# Side-chain choices in a minibinder for an anti-sigma factor antagonist

A lone arginine stands out in the mostly helical, mostly uncharged binding site on our target, a bacterial anti-sigma factor antagonist. Facing this site is a 75-residue minibinder.

Target sequence: MAIKTTTLQSGKIGVIEVKGSLVGGEETDELRSAVADFVEQGNKKLIIDLAKVTYLNSTAIGVLVQAHTTYSKNKGHVKLCGINKSINNIFVITKLTMVFDVAETREDAIKTFEDGK

Starting binder sequence: SEAEAKREARKLFDKVVDETIENLAKGKYKFKSKKAEDAFFKAFVELLAVEGESAKIMNKAIKNFLKVAKKALVN

Co-folded model of the target and the binder:
């Protein structure tokens, strides 16, 4: 329920939409599994849309870092989008803004992938 | 058991990460040098990256982070 996956541009761009709070339960495991499924499919361009996410805990942040690391190792890219002010502040103080590629919206993330970025 | 060890490692992981984020937010950390600060954040990202791994891998990353943090911070 907390995780929806779609594909765009004939499967070239994967999108994982996350809703609610990611606090280490089933929803966090679903996120981990969705990322793993896209990796297994050979996907190189992933958007994780956090616009409907209110809270992240340490486990959820770890899953996002793992997704970034896995895609980078396989010559792909993960883009995050739609983070709220509280989440952005956590990323700033932990210097994860230097790790994550964050777009304002899903549409912005899609455009940067279309531009080869 | 392996499941119990993983649950305990996850609890410690969450505690260490949450306390670190809280202390960063409160401005409680003073680093001895730029090199120490870089090592601290590198170890922190490495800790975050092992979420969901075996208890052995998580506990090792936790121990390494805490060791790096202790050396990096001004008393």
């Amino acid at each position: 329920m907390a995780i929806k996956t779609t594909t765009l541009q004939s499967g070239k761009i994967g999108v994982i939409e996350v809703k609610g709070s990611l606090v280490g339960g089933e929803e966090t495991d679903e996120l981990r599994s969705a990322v793993a499924d896209f990796v297994e499919q050979g996907n190189k361009k992933l958007i994780i849309d956090l616009a409907k996410v209110t809270y992240l805990n340490s486990t959820a942040i770890g899953v996002l870092v793992q997704a970034h690391t896995t895609y980078s190792k396989n010559k792909g890219h993960v883009k995050l989008c739609g983070i709220n002010k509280s989440i952005n502040n956590i990323f700033v103080i932990t210097k994860l803004t230097m790790v994550f590629d964050v777009a304002e919206t899903r549409e912005d993330a899609i455009k940067t992938f279309e531009d080869g970025k | 058991s392996e499941a119990e060890a993983k649950r305990e490692a996850r609890k410690l992981f969450d505690k260490v990460v949450d306390e670190t984020i809280e202390n960063l937010a409160k401005g409680k950390y003073k680093f001895k040098s730029k090199k120490a600060e870089d090592a601290f954040f590198k170890a922190f990202v490495e800790l975050l990256a092992v979420e969901g791994e075996s208890a052995k891998i998580m506990n090792k990353a936790i121990k390494n982070f805490l060791k790096v943090a202790k050396k990096a911070l001004v008393n």

Nothing here comes from experiment: both the structures and the effects on binding are computed. Each candidate makes one replacement in the binder and is compared with the running best, initially the starting design.

1. What happens on changing leucine 48 to histidine in helix 2? Prediction: binding is severely impaired. Leu48 rests against the target's Ile61, Val65 and Leu96, while the histidine candidate has no reliable bound structure. A polar ring probably suits this greasy patch poorly.

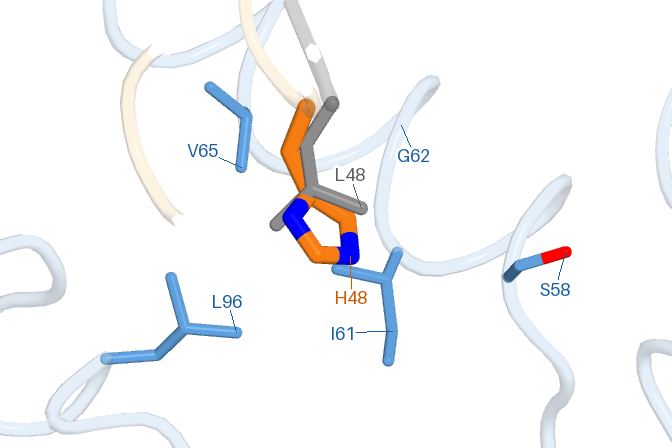
Leucine 48 to histidine, with the old side chain gray, the new one orange and target Ser58, Ile61, Gly62, Val65 and Leu96 blue. Throughout, dashed lines are the polar contacts of just the one model drawn; some don't hold up in repeat predictions, and the text doesn't count them.

2. How does glutamate 53 to glutamine, in a loop, fare? Prediction: binding is essentially unchanged. Both side chains only graze the target's Gln66, so the charge seems to matter little. Glutamate stays.

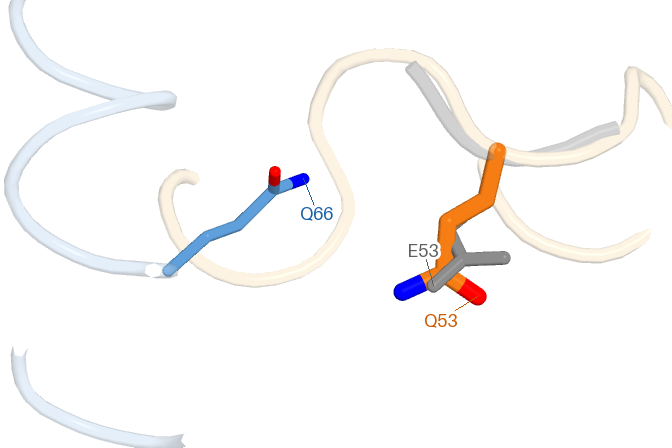
Glutamate 53 to glutamine, beside target Gln66.

3. What follows from isoleucine 21 to leucine in helix 1? Prediction: this greatly impairs binding. Ile21 lightly touches the target's Ile61, Ile90, Ile93 and Thr94, and with leucine the binder cannot be placed confidently. Such faint contacts hardly explain the loss, though side-chain branching may matter.

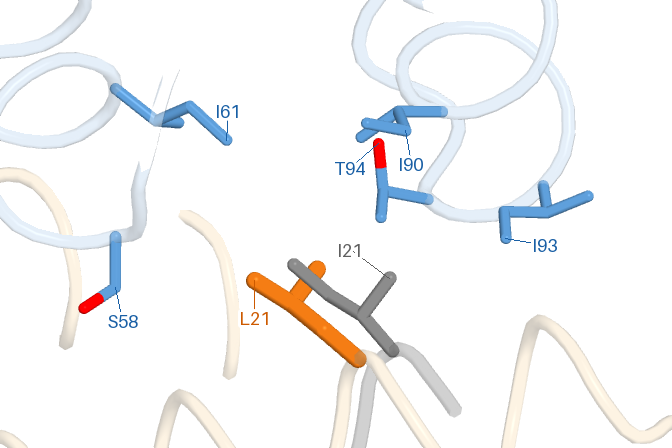
Isoleucine 21 to leucine, with target Ser58, Ile61, Ile90, Ile93 and Thr94.

4. What about phenylalanine 41 to leucine in helix 2? Prediction: binding is sharply impaired. The ring lies against the target's Thr94 and Lys95, whereas leucine yields no dependable complex. Leucine is also hydrophobic, which suggests that the ring's reach or flat face is needed.

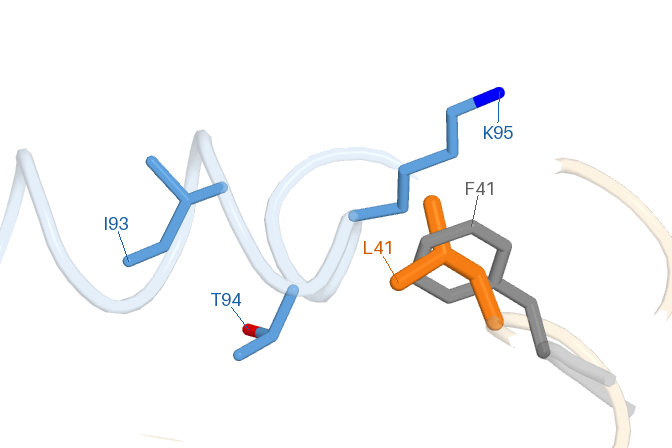
Phenylalanine 41 to leucine, near target Ile93, Thr94 and Lys95.

5. One turn along, what does phenylalanine 44 to tyrosine do? Prediction: it impairs binding heavily. Phe44 presses on the target's Thr94, but the tyrosine candidate's position on the target is uncertain. The added hydroxyl may lack room or a hydrogen-bond partner.

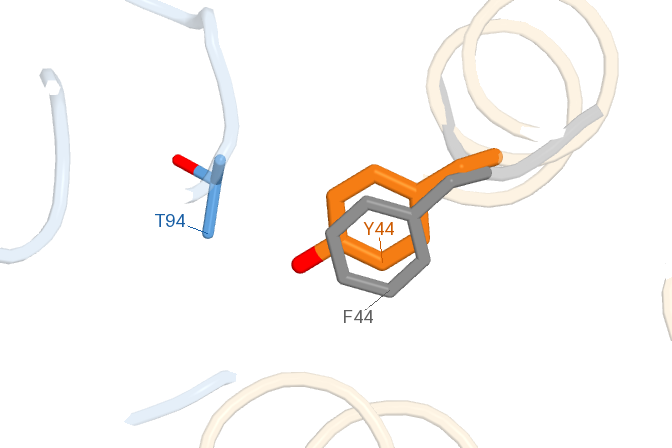
Phenylalanine 44 to tyrosine, beside target Thr94.

6. In helix 3, what comes of lysine 63 to serine? Prediction: binding stays about level. Neither residue keeps a contact with the target, which probably explains why losing length and charge matters so little. Lysine remains.

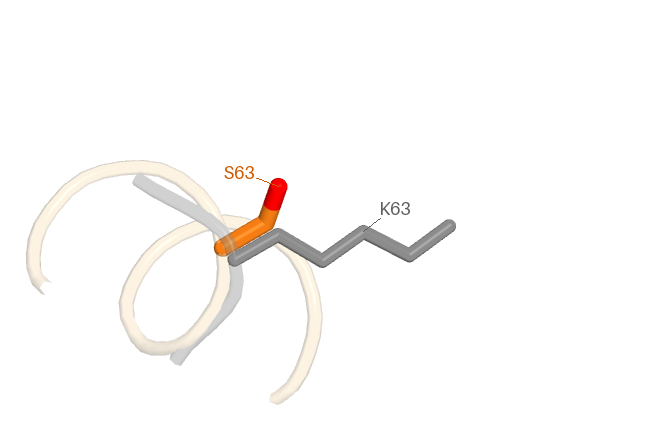
Lysine 63 to serine, with no target residue close enough to draw.

7. How does binding respond to glutamate 19 to phenylalanine in helix 1? Prediction: it hardly changes. Neither side chain engages the target consistently, so the ring presumably has nothing there to cover. The starting design is still the running best.

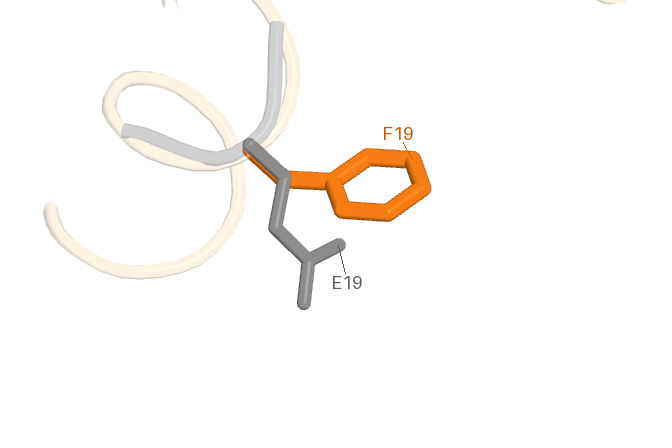
Glutamate 19 to phenylalanine, with no target residue nearby to show.

8. What is the effect of alanine 25 to glutamate in helix 1? Prediction: binding improves, and this candidate becomes the running best. Alanine scarcely reaches the target's Ile93, while the longer glutamate lies against it, presumably using its hydrocarbon stem. Elsewhere, binder Glu53 gains a hydrogen bond to target Gln66. Either change could contribute.

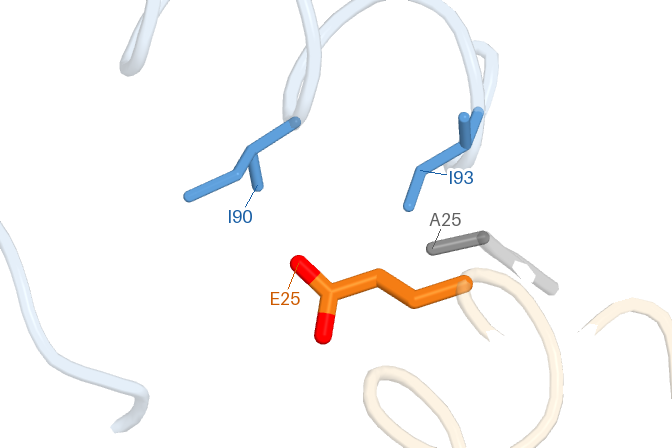
Alanine 25 to glutamate, near target Ile90 and Ile93.

9. Where does aspartate 14 to leucine, also in helix 1, lead? Prediction: it improves binding and joins Glu25 in the running best. Aspartate hydrogen-bonds to the target's Thr59, whereas leucine merely brushes Ser58 and Thr59. The contacts alone do not explain the gain. Perhaps stripping water from the charged aspartate costs more than its bond repays.

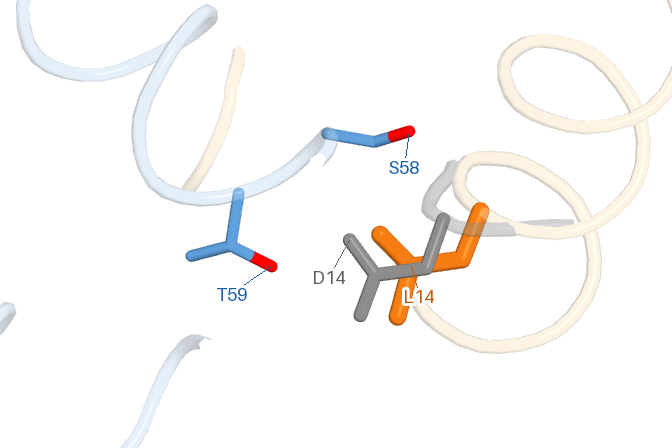
Aspartate 14 to leucine, with target Ser58 and Thr59.

10. What does the loop replacement glutamate 51 to tyrosine bring? Prediction: binding is impaired, so glutamate stays. Glu51 forms a salt bridge with the target's Arg32, rests on Thr59 and Gly62, and makes a backbone hydrogen bond to Gln66. Tyrosine instead lies across target Gly62, Val63 and Gln66. That packing apparently cannot make up for the lost charge pairing and hydrogen bond.

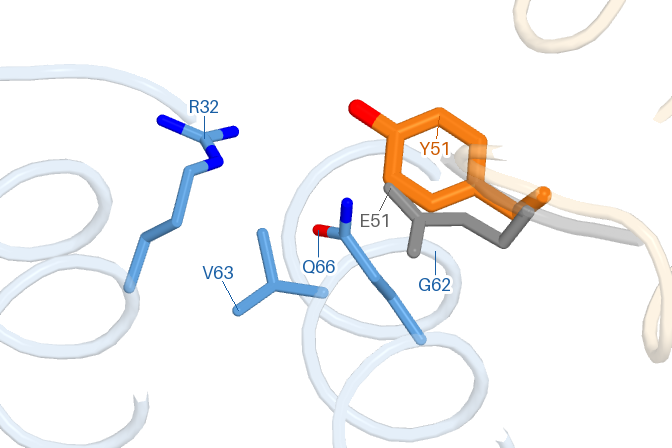
Glutamate 51 to tyrosine, with the old binder overlaid on the new pose beside target Arg32, Gly62, Val63 and Gln66.

11. How does phenylalanine 13 to tryptophan in helix 1 compare? Prediction: binding improves, and the replacement enters the running best. Phenylalanine has no lasting contact with the target, but tryptophan reaches its Ser58, Thr59 and Gly62. Glycine's lack of a side chain leaves the helix surface open, plausibly making room for the larger ring to settle.

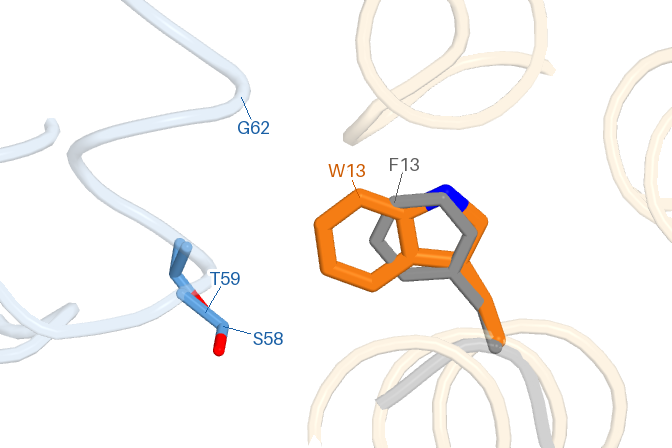
Phenylalanine 13 to tryptophan, near target Ser58, Thr59 and Gly62.

12. On the same helix, what about aspartate 18 to histidine? Prediction: this strongly impairs binding. In the running best, Asp18 hydrogen-bonds to the target's Ser58, which histidine only skims. The compact carboxylate seems better placed than a ring to accept a bond from the serine.

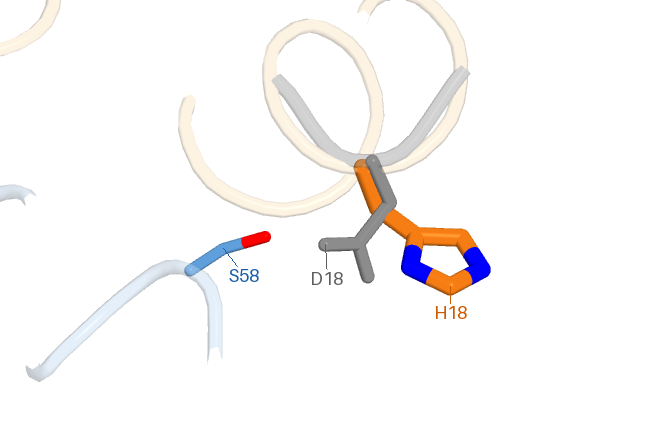
Aspartate 18 to histidine, beside target Ser58.

13. What happens with glutamate 25 to phenylalanine in helix 1? Prediction: binding is much the same, and glutamate is retained. Glu25 by now leans on both Ile90 and Ile93 of the target, as does phenylalanine. A more hydrophobic side chain appears to offer no net advantage here.

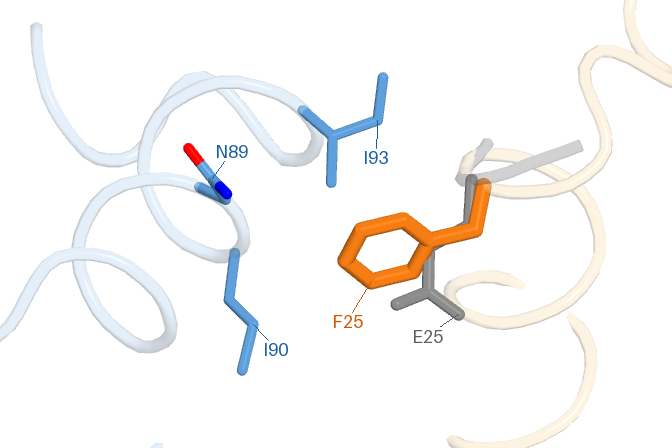
Glutamate 25 to phenylalanine, with target Asn89, Ile90 and Ile93.

14. How does isoleucine 21 to glutamine in helix 1 turn out? Prediction: it impairs binding. Isoleucine's light contacts with target Ser58, Ile61, Ile93 and Thr94 give way to a hydrogen bond to Ser58, and binder Leu24 loses its packing against target Ile93. Together with the leucine candidate, this suggests that isoleucine's particular shape helps seat the helix.

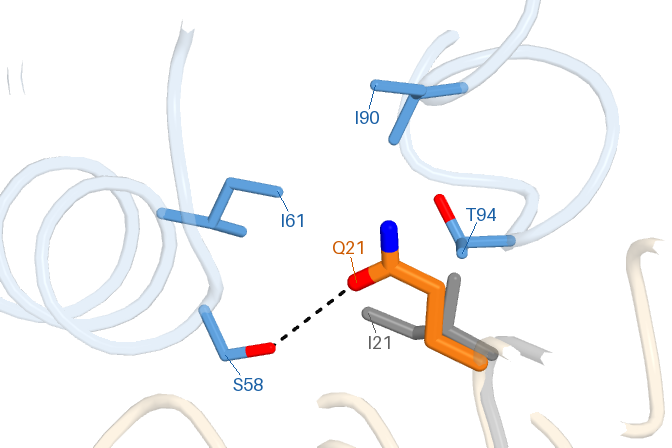
Isoleucine 21 to glutamine, near target Ser58, Ile61, Ile90 and Thr94.

15. And glutamate 25 to methionine, a turn farther on? Prediction: there is little change in binding, so glutamate stays. Where Glu25 sits against the target's Ile90 and Ile93, methionine only brushes Ile93. Close packing is therefore unlikely to be the whole reason for glutamate's advantage over alanine.

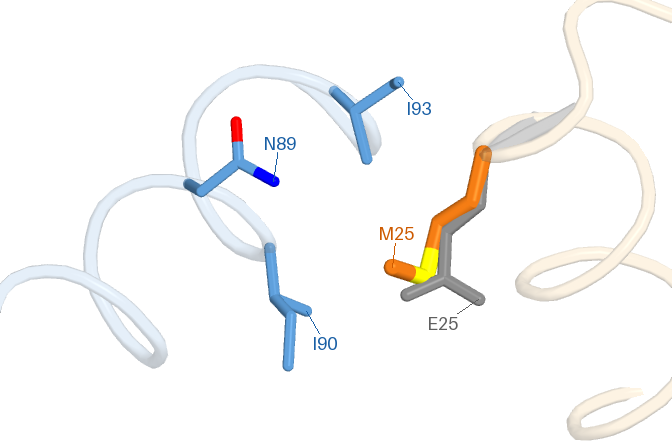
Glutamate 25 to methionine, with target Asn89, Ile90 and Ile93.

16. What results from phenylalanine 44 to proline in helix 2? Prediction: binding is badly impaired. The ring that meets target Thr94 is gone, and no trustworthy bound arrangement emerges. Proline also lacks the backbone hydrogen that a helix normally uses for bonding, so it may distort the binder.

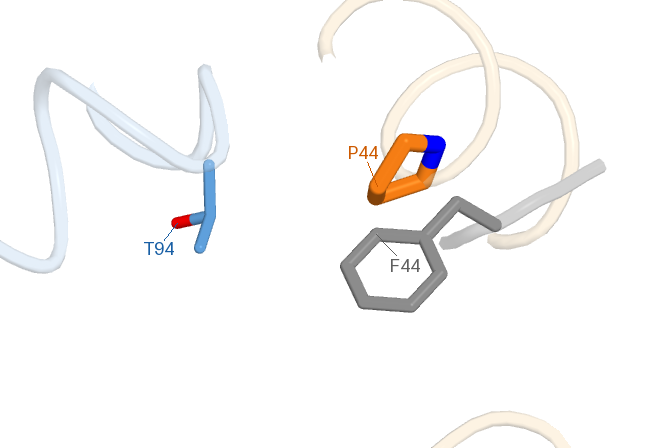
Phenylalanine 44 to proline, beside target Thr94.

17. How does leucine 48 to tyrosine fare in that helix? Prediction: it impairs binding by a wide margin. Tyrosine keeps leucine's contacts with target Ile61, Val65 and Leu96 and adds Ser58 and Gly62, so lost contact is not the explanation. As with histidine, a rigid ring bearing a polar group probably fits this hydrophobic patch poorly.

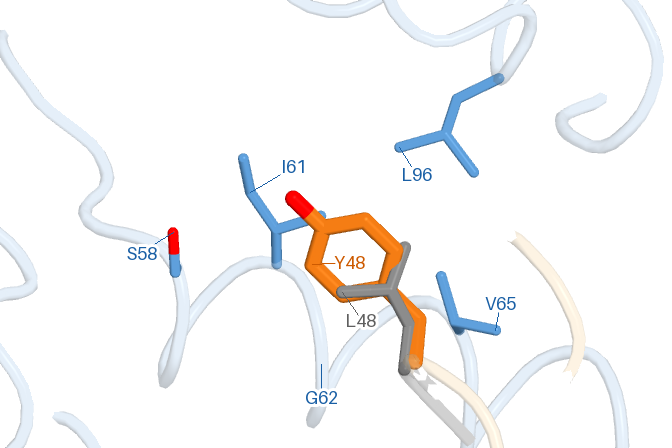
Leucine 48 to tyrosine, among target Ser58, Ile61, Gly62, Val65 and Leu96.

18. What does valine 50 to methionine do at the end of helix 2? Prediction: binding holds roughly steady, and valine is kept. Both residues make only glancing contact with the target's Gln66, so the extra length seems to go unused.

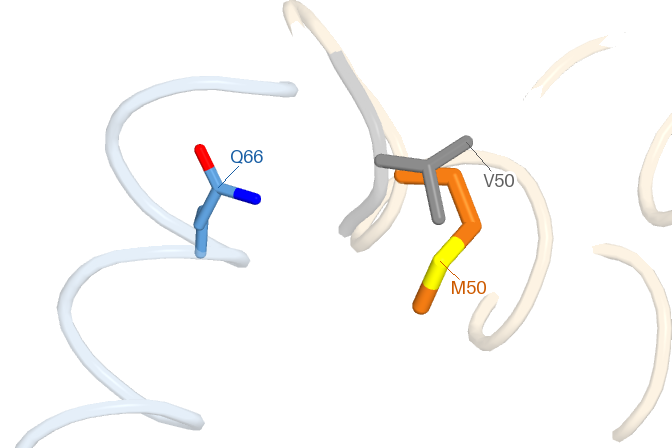
Valine 50 to methionine, beside target Gln66.

The overall best is candidate 11, which combines alanine 25 to glutamate, aspartate 14 to leucine and phenylalanine 13 to tryptophan. Together these replacements are predicted to improve binding greatly over the start, and the interface is modelled with confidence.

Final binder sequence: SEAEAKREARKLWLKVVDETIENLEKGKYKFKSKKAEDAFFKAFVELLAVEGESAKIMNKAIKNFLKVAKKALVN

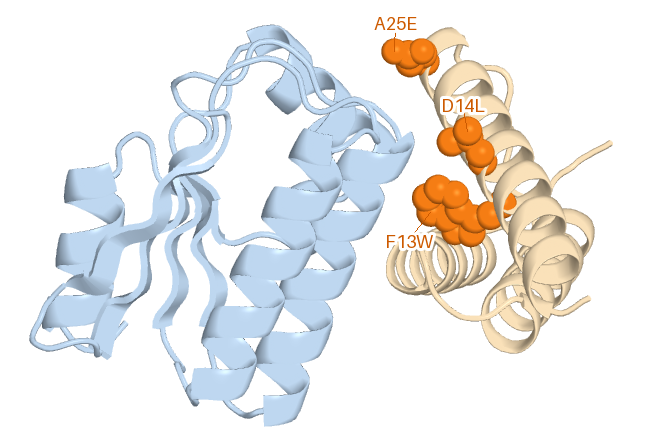
The final complex, with the target pale blue, the binder pale orange and the side chains that differ from the start as orange spheres.

What does this target want from a binder? The predictions favor a closely fitted hydrophobic center: Leu48 against target Ile61, Val65 and Leu96, Phe41 and Phe44 around target Thr94, and isoleucine at position 21. Binder Val17, Leu24 and Val45 add packing, though no candidate tests them. Near target Ser58 and Thr59, the preference is for a broad tryptophan at 13, leucine over aspartate at 14 and a hydrogen-bonding aspartate at 18.

Around that center, the predictions favor Glu51 paired with target Arg32. The model also shows an untested salt bridge from binder Glu37 to target Lys95, and hydrogen bonds from binder Ala49, Glu51 and Glu53 to target Gln66. At binder position 25, glutamate is preferred to alanine, with phenylalanine and methionine doing about as well as glutamate. The replacements tried at 19, 50, 53 and 63 make little difference.

The predictions argue against polar rings at binder positions 18, 48 and 51, leucine or glutamine at 21, leucine at 41, and tyrosine or proline at 44. In the hydrophobic center, even a close chemical relative can carry a large predicted cost.